# Sequence changes in a minibinder against the molecular chaperone Tir

The target was the molecular chaperone Tir from Corallococcus.

Target sequence: MTLEEAQRLVQSFMRAHGDTEGSGLNAKGFGGAALGEAQIYFEHAKDSGALKCSALIYRFRDAPRPGVIDGFRAEEKSGTDTGGGKVDYETENKSLFLSRTYGVLPAEQQFKEDLDRLVEASLNWGEEVFNRVADRTVPAK

Starting binder sequence: SGLYKKMSPEDKKVYDEMVKELRSYVRSAPEPTPDDMVNIVHRYIKEKAKTPIGKKALKAFQRKLKRLEAGGEHSKKEMLEEISKIMRELA

Here is the predicted structure of the unmutated complex.
Amino acid sequence: MTLEEAQRLVQSFMRAHGDTEGSGLNAKGFGGAALGEAQIYFEHAKDSGALKCSALIYRFRDAPRPGVIDGFRAEEKSGTDTGGGKVDYETENKSLFLSRTYGVLPAEQQFKEDLDRLVEASLNWGEEVFNRVADRTVPAK
Amino acid sequence: SGLYKKMSPEDKKVYDEMVKELRSYVRSAPEPTPDDMVNIVHRYIKEKAKTPIGKKALKAFQRKLKRLEAGGEHSKKEMLEEISKIMRELA
Repeated sequence: MTLEEAQRLVQSFMRAHGDTEGSGLNAKGFGGAALGEAQIYFEHAKDSGALKCSALIYRFRDAPRPGVIDGFRAEEKSGTDTGGGKVDYETENKSLFLSRTYGVLPAEQQFKEDLDRLVEASLNWGEEVFNRVADRTVPAK
Repeated sequence: SGLYKKMSPEDKKVYDEMVKELRSYVRSAPEPTPDDMVNIVHRYIKEKAKTPIGKKALKAFQRKLKRLEAGGEHSKKEMLEEISKIMRELA
């Protein structure tokens, strides 16, 4: 999809959540929004035309302890509902996401439904899933 | 969550003793860790909590400390602040 198509799609999603003033994406193809307690980020890659949507699970203050990120990936492999996303850890900002990528322009209503599920899953992953991962990686002695 | 309000007076006493010990540990230890706090809470769960509600509250506290440890290293100030934050969440 073009940057202009991606901007319109993201704007439509944002308007459905009450954000009527945003452009959706900046000229570099980046965007983001707070949706209540949830955070979602967008990146349009000009070369591939792909739109990446990343719903925040957790932002670490320091690099997480060994095995923590692998614990989240194991939860994904076990079949815990990701809302159609994949576990994606961004090391520079110590940020963990459920991410979904669109190579082809989706229908606007399907995009809204997909991202609502992604965002809802990200909140569960930041609370209940993280509780399980922490319990497994930090056992009481 | 209201877990503290659901506890009996006896359960609240055990909880309050645990919180006092956690704060004392963080203030007095040269290099306190959330992992050590998890183990303090574990002792209270095993040895002092008497009821399912009391144990549930202490386990909820312990889970928050495990998340803190999983997230890397923290200062004494951050650990004391986290203890207070968890207390507010369980109130």

Every structure and binding outcome here came from a computed prediction, not a measurement.

## Design 1: A70->V

The change A70->V, in binder helix 3, was predicted to impair binding severely. The backbone of A70 had hydrogen-bonded to that of target R65, whereas the variant could not be placed reliably on the target. Valine's extra bulk may have been hard to accommodate in this background. The starting binder remained the parent sequence, the basis for further changes.

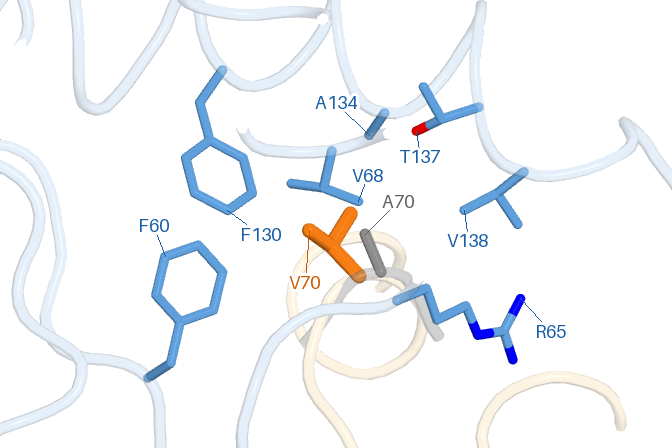
A70->V near target R65, F130 and A134, with the old side chain in gray, the new one in orange and target residues in blue. Dashes in these pictures mark polar contacts in a single prediction; some don't hold up in repeat predictions, and the text doesn't count them.

## Design 2: D35->L, E69->D and A70->M

Combining D35->L, E69->D and A70->M lowered predicted affinity. Binder D35, in helix 2, had only grazed target V138 and P139, while E69, in helix 3, had formed a salt bridge with target R65. No dependable complex emerged to show which change mattered, and all were discarded.

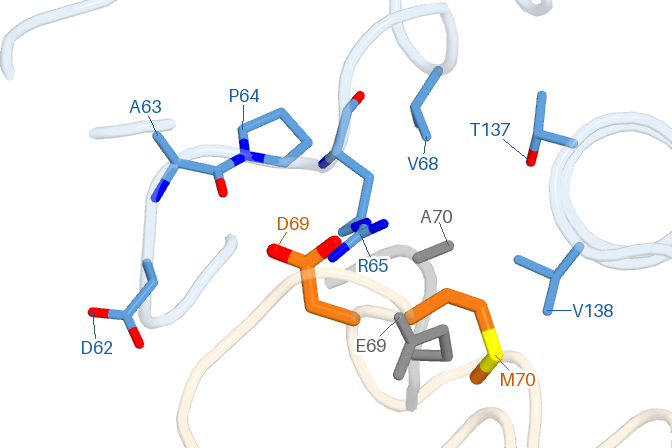
A70->M and E69->D overlaid on the parent's pose, near target P64, R65 and V138.

## Design 3: E69->A

E69->A was predicted to improve binding greatly. Alanine gave up the salt bridge to target R65 but made a backbone hydrogen bond to it and still rested against target V138. Binder D35 now paired with R65, and binder E78 packed against target R61. The shorter side chain plausibly let R65 reach a different acidic partner. This design became the parent sequence.

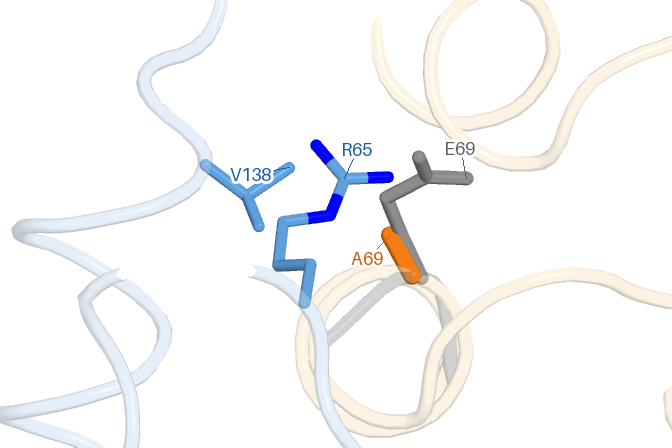
E69->A beside target R65 and V138.

## Design 4: K20->A, A69->E and A70->V

The design carrying K20->A, A69->E and A70->V underperformed markedly in silico. Binder K20, in helix 1, had made no persistent target contact, while A70 had lain against target F130 and A134. The variant had no well-defined binding mode and was dropped. Apart from K20->A it recreated design 1, so the helix 3 changes probably sufficed for the loss.

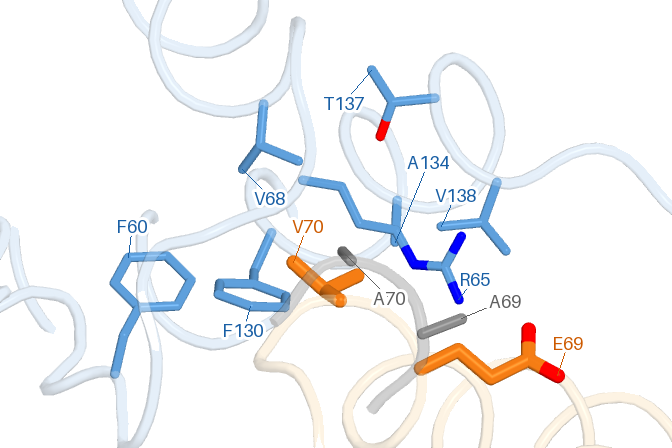
A70->V and A69->E near target R65, F130, A134 and V138.

## Design 5: R63->V, R67->I and A69->I

Together, R63->V, R67->I and A69->I were computed to be highly unfavorable. In binder helix 3, R63 had touched target N131, and R67 had made polar contacts with target G126, E127 and N131. Aliphatic side chains cannot supply such bonds, but without a reliable model the loss could not be assigned to one change. None was kept.

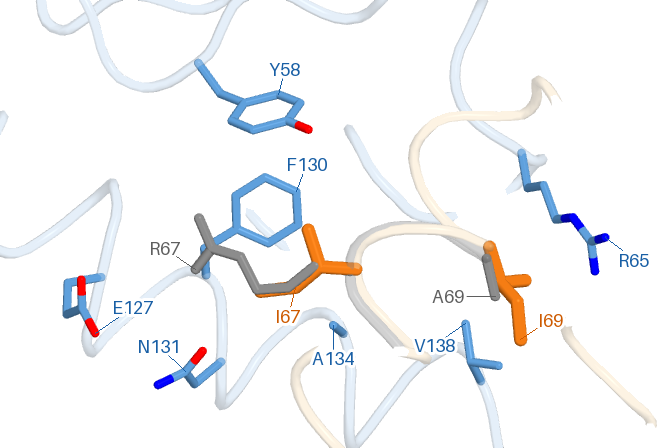
R67->I and A69->I near target R65, E127, F130 and N131.

## Design 6: R67->S

Predicted affinity was far lower with R67->S alone. The arginine had hydrogen-bonded to target N131 and the backbone of G126 and E127, formed a salt bridge with E127 and lain against F130. Serine was probably too short to span this helical patch. Its placement was uncertain, and R67 was retained.

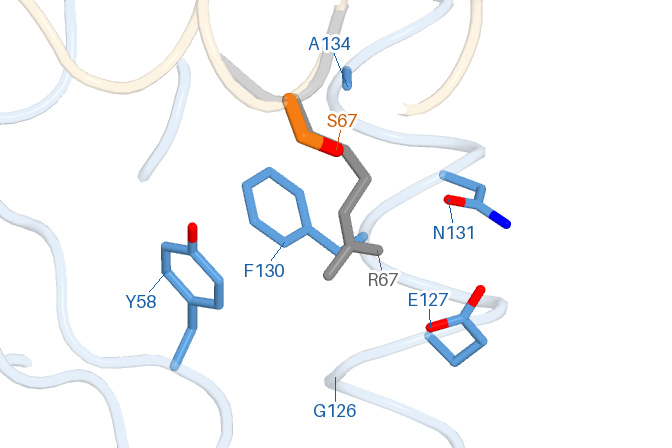
R67->S overlaid on the parent's pose, near target G126, E127, F130 and N131.

## Design 7: A69->I

On its own, A69->I was predicted to impair binding sharply. Alanine had contacted target R65 and V138, but isoleucine yielded no credible complex. Since glutamate had also fared much worse than alanine, size seemed more important here than hydrophobicity. The parent sequence was unchanged.

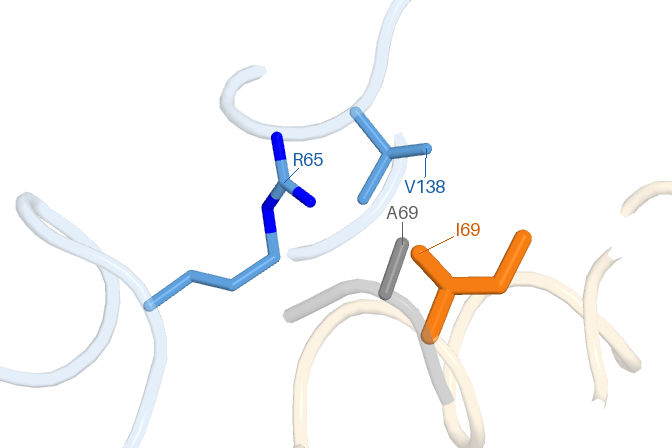
A69->I beside target R65 and V138.

## Design 8: G71->Q

G71->Q, in the loop after binder helix 3, outperformed the parent sequence in silico. Glycine had only brushed target F60, D62, A63 and P64, whereas glutamine hydrogen-bonded to target Y58 and packed against it. Binder H42 also gained contact with target K141. These additions apparently outweighed the loss of binder A69's hydrogen bond to target R65 and of binder E78's packing against target R61. The change was carried forward.

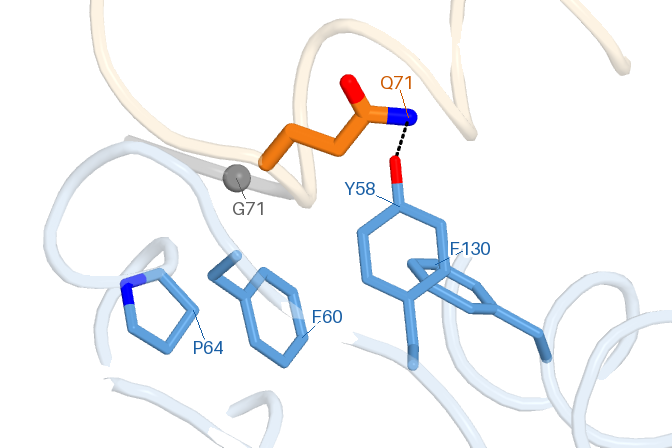
G71->Q near target Y58, F60, P64 and F130.

## Design 9: D35->Q, R67->L and A69->R

With D35->Q, R67->L and A69->R, predicted affinity was much lower. The changes removed the charge that paired with target R65, stripped the hydrogen-bonding group from binder position 67 and enlarged the residue beside target V138. Any of these could have contributed, as no trustworthy complex was obtained. The set was rejected.

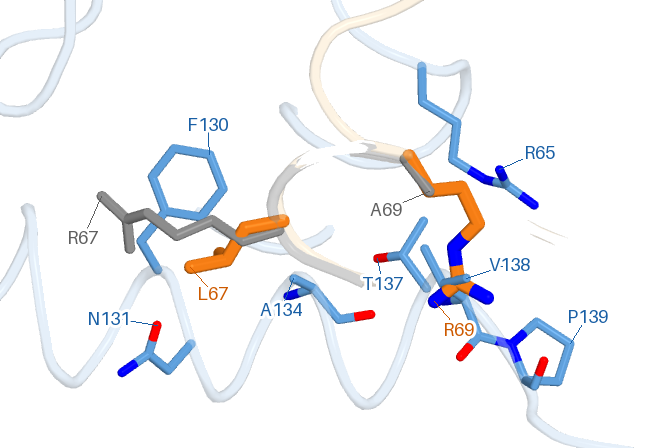
R67->L and A69->R overlaid on the parent's pose, near target R65, F130, N131 and V138.

## Design 10: D35->K, A70->T and E78->I

The combination of D35->K, A70->T and E78->I was computed to be strongly unfavorable. Binder position 35 lost its salt bridge to target R65, and position 78, in helix 4, exchanged its salt bridge to target R61 for simple packing. Binder T70 preserved alanine's contacts and added target V68, while binder Q71 shifted its packing from target Y58 to F60. Removing acidic partners from both arginines was a plausible cause, although no change was isolated. The design was set aside.

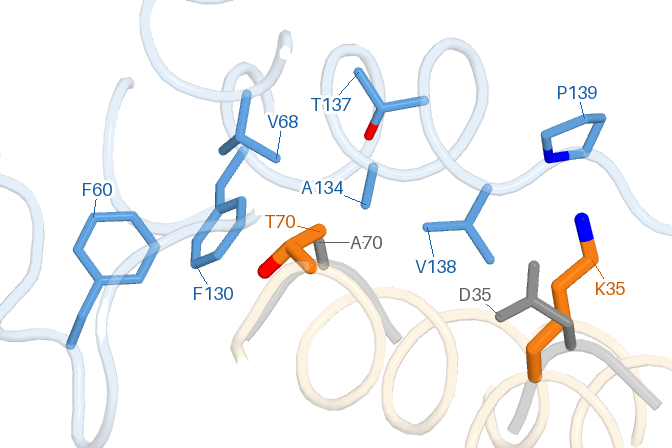
A70->T and D35->K near target V68, F130, A134 and P139.

## Design 11: N39->D

N39->D, in binder helix 2, was predicted to impair binding. Like asparagine, aspartate touched target K141 and hydrogen-bonded to its backbone. Binder H42 lost contact with K141, while binder Q71 gained target F60. These modest shifts did not clearly explain the result, and N39 stayed.

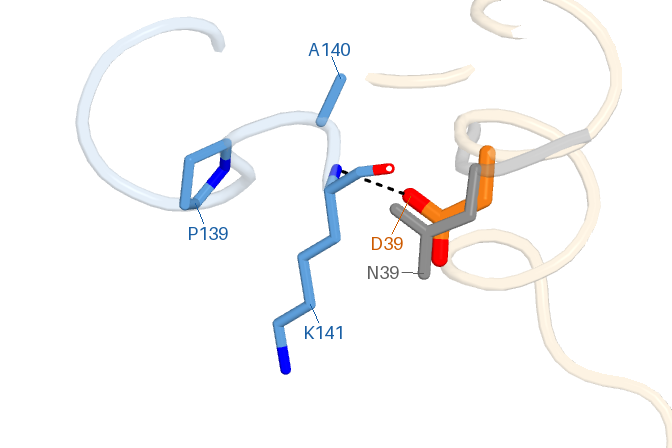
N39->D beside target P139, A140 and K141.

## Design 12: N39->Q

N39->Q underperformed by a wide margin in silico. Glutamine maintained the interactions with target K141 and also touched target A140, so the contacts did not account for the loss. This site may have required both the length and the neutral amide of asparagine, which was again retained.

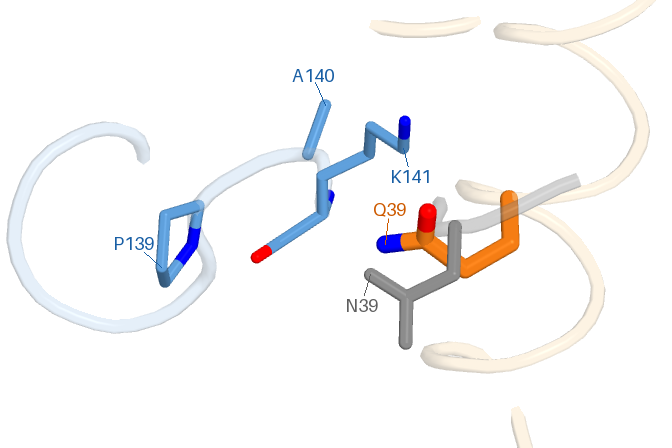
N39->Q beside target P139, A140 and K141.

## Design 13: V38->Y

Predicted affinity fell steeply with V38->Y. Valine, in binder helix 2, had sat against target A140, and the variant could not be positioned with confidence. The aromatic ring may have crowded the end of the target chain. The change was not adopted.

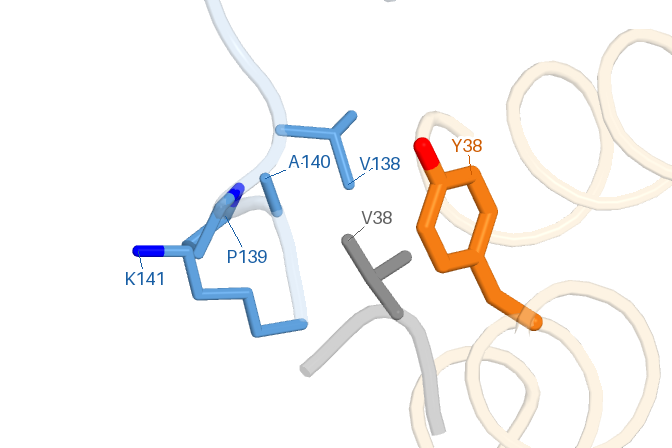
V38->Y near target V138, P139, A140 and K141.

## Design 14: A70->V

A70->V, now in a parent sequence containing A69 and Q71, was computed to be roughly neutral. Valine kept alanine's contacts and also reached target V68 and T137. New backbone hydrogen bonds formed nearby, but binder E78 lost its salt bridge to target R61, perhaps offsetting the gains. The contrast with design 1 suggested that tolerance of valine depended on its neighbors. The parent sequence stood.

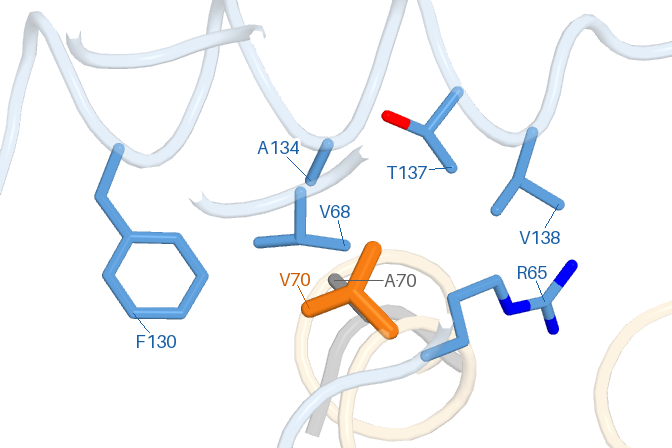
A70->V near target V68, F130, A134 and T137.

## Design 15: R63->Q, L68->Y and A70->V

Jointly, R63->Q, L68->Y and A70->V, all in helix 3, were predicted to improve binding. Binder Q63 stayed against target N131 and added a hydrogen bond to target D135. Binder Y68 packed against target R61, a common aromatic pairing with arginine, where leucine had made no lasting contact. Binder V70 behaved as in design 14, and the salt bridge from binder E78 was again lost. Because valine alone had been neutral, the gain probably involved Q63, Y68 or both. All three changes entered the parent sequence.

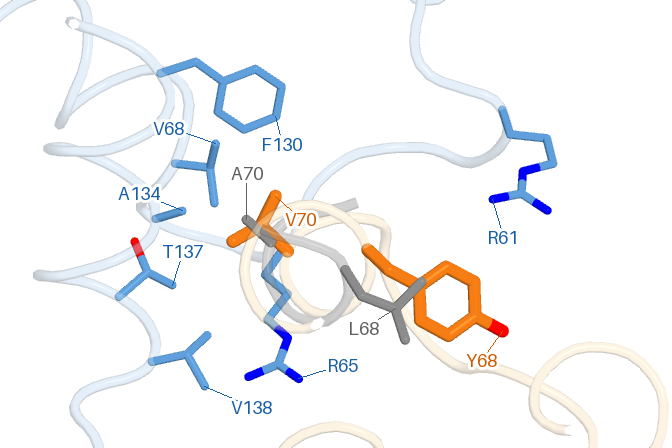
A70->V and L68->Y near target R61, V68, F130 and A134.

## Design 16: A69->W

A69->W was computed to be very unfavorable. Tryptophan kept the backbone hydrogen bond to target R65 but no longer packed against target V138. Also lost were the salt bridge from binder D35 to R65, binder H42's contact with target K141 and binder Q71's hydrogen bond to target Y58. Bulk here appeared to disturb the wider interface, and A69 was kept.

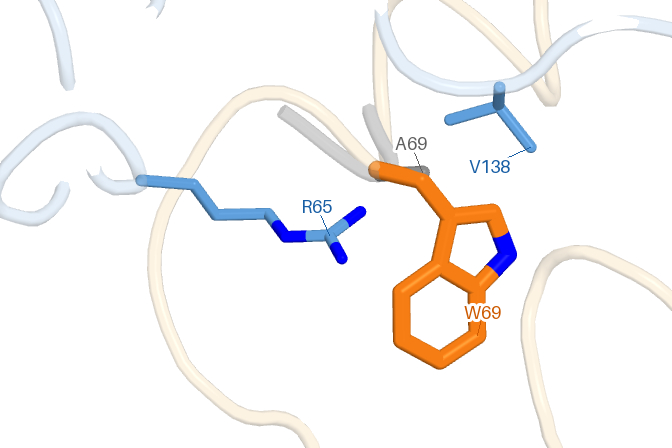
A69->W beside target R65 and V138.

## Design 17: K66->M, V70->D and Q71->W

The design with K66->M, V70->D and Q71->W underperformed heavily in silico. Binder K66 had formed a salt bridge with target D135, V70 had occupied a largely nonpolar patch, and Q71 had hydrogen-bonded to target Y58. Burying a charge or losing either polar interaction could have been costly, but no reliable complex distinguished these possibilities. The changes were discarded.

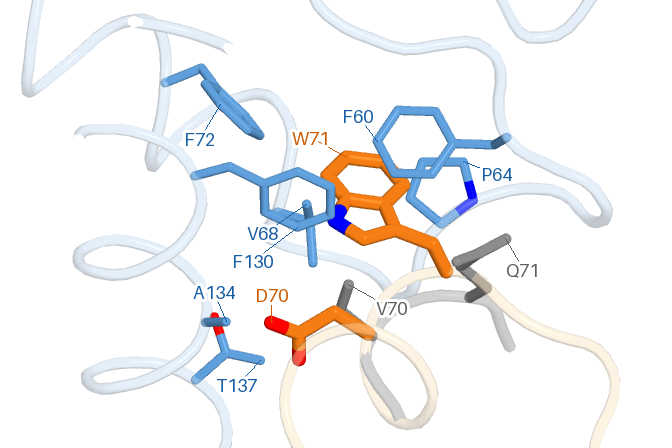
V70->D and Q71->W overlaid on the parent's pose, near target F60, V68, F130 and A134.

## Design 18: M87->E

M87->E left predicted affinity essentially unchanged. Neither residue at this helix 4 position made sustained contact with the target, consistent with a site outside the interface. The change was not carried forward.

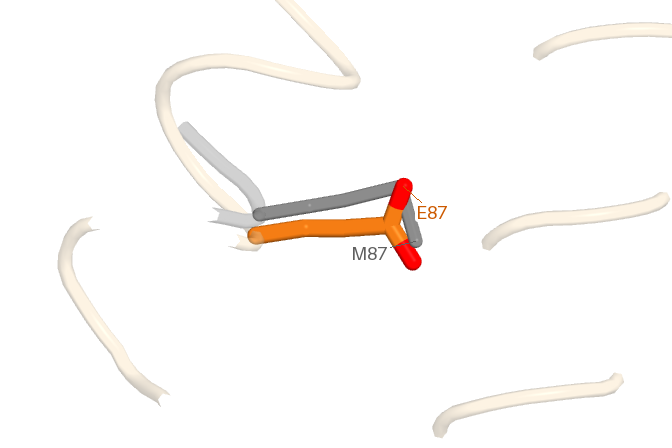
M87->E, with no target residue close enough to be drawn.

## Final sequence and predicted preferences of the target

Design 15 was the best overall, with far higher predicted affinity than the starting binder and a confidently modelled interface. It carried R63->Q, L68->Y, E69->A, A70->V and G71->Q.

Final binder sequence: SGLYKKMSPEDKKVYDEMVKELRSYVRSAPEPTPDDMVNIVHRYIKEKAKTPIGKKALKAFQQKLKRYAVQGEHSKKEMLEEISKIMRELA

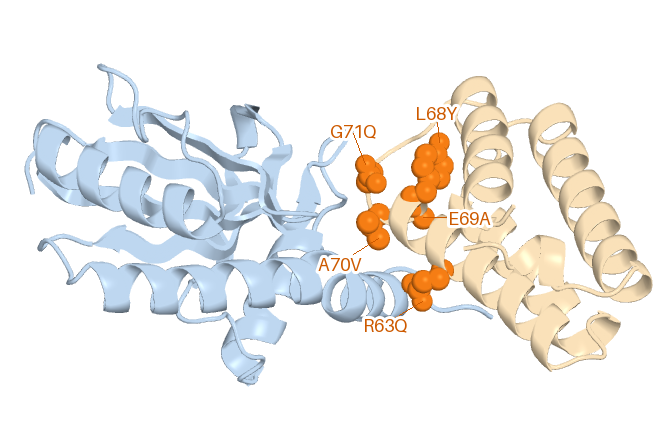
The whole final complex, with the target in pale blue, the binder in pale orange and side chains that differ from the start as orange spheres.

The predictions favored an interface centered on binder helix 3 and the following loop. Single changes supported arginine at 67 for the target's G126 to N131 patch, a small alanine at 69 beside target R65 and V138, and glutamine at 71 to reach target Y58. Position 70 suited a compact nonpolar residue against target F130 and A134, with valine tolerated only once A69 and Q71 were present. In helix 2, valine at 38 and asparagine at 39 were preferred against target A140 and K141.

Support was less direct for an acid at binder position 35 facing target R65, lysine at 66 and glutamine at 63 facing target D135, and tyrosine at 68 against target R61, because these positions changed only in combinations. The predictions argued against enlarging binder residues 38 or 69, shortening R67, and replacing N39 even with aspartate or glutamine.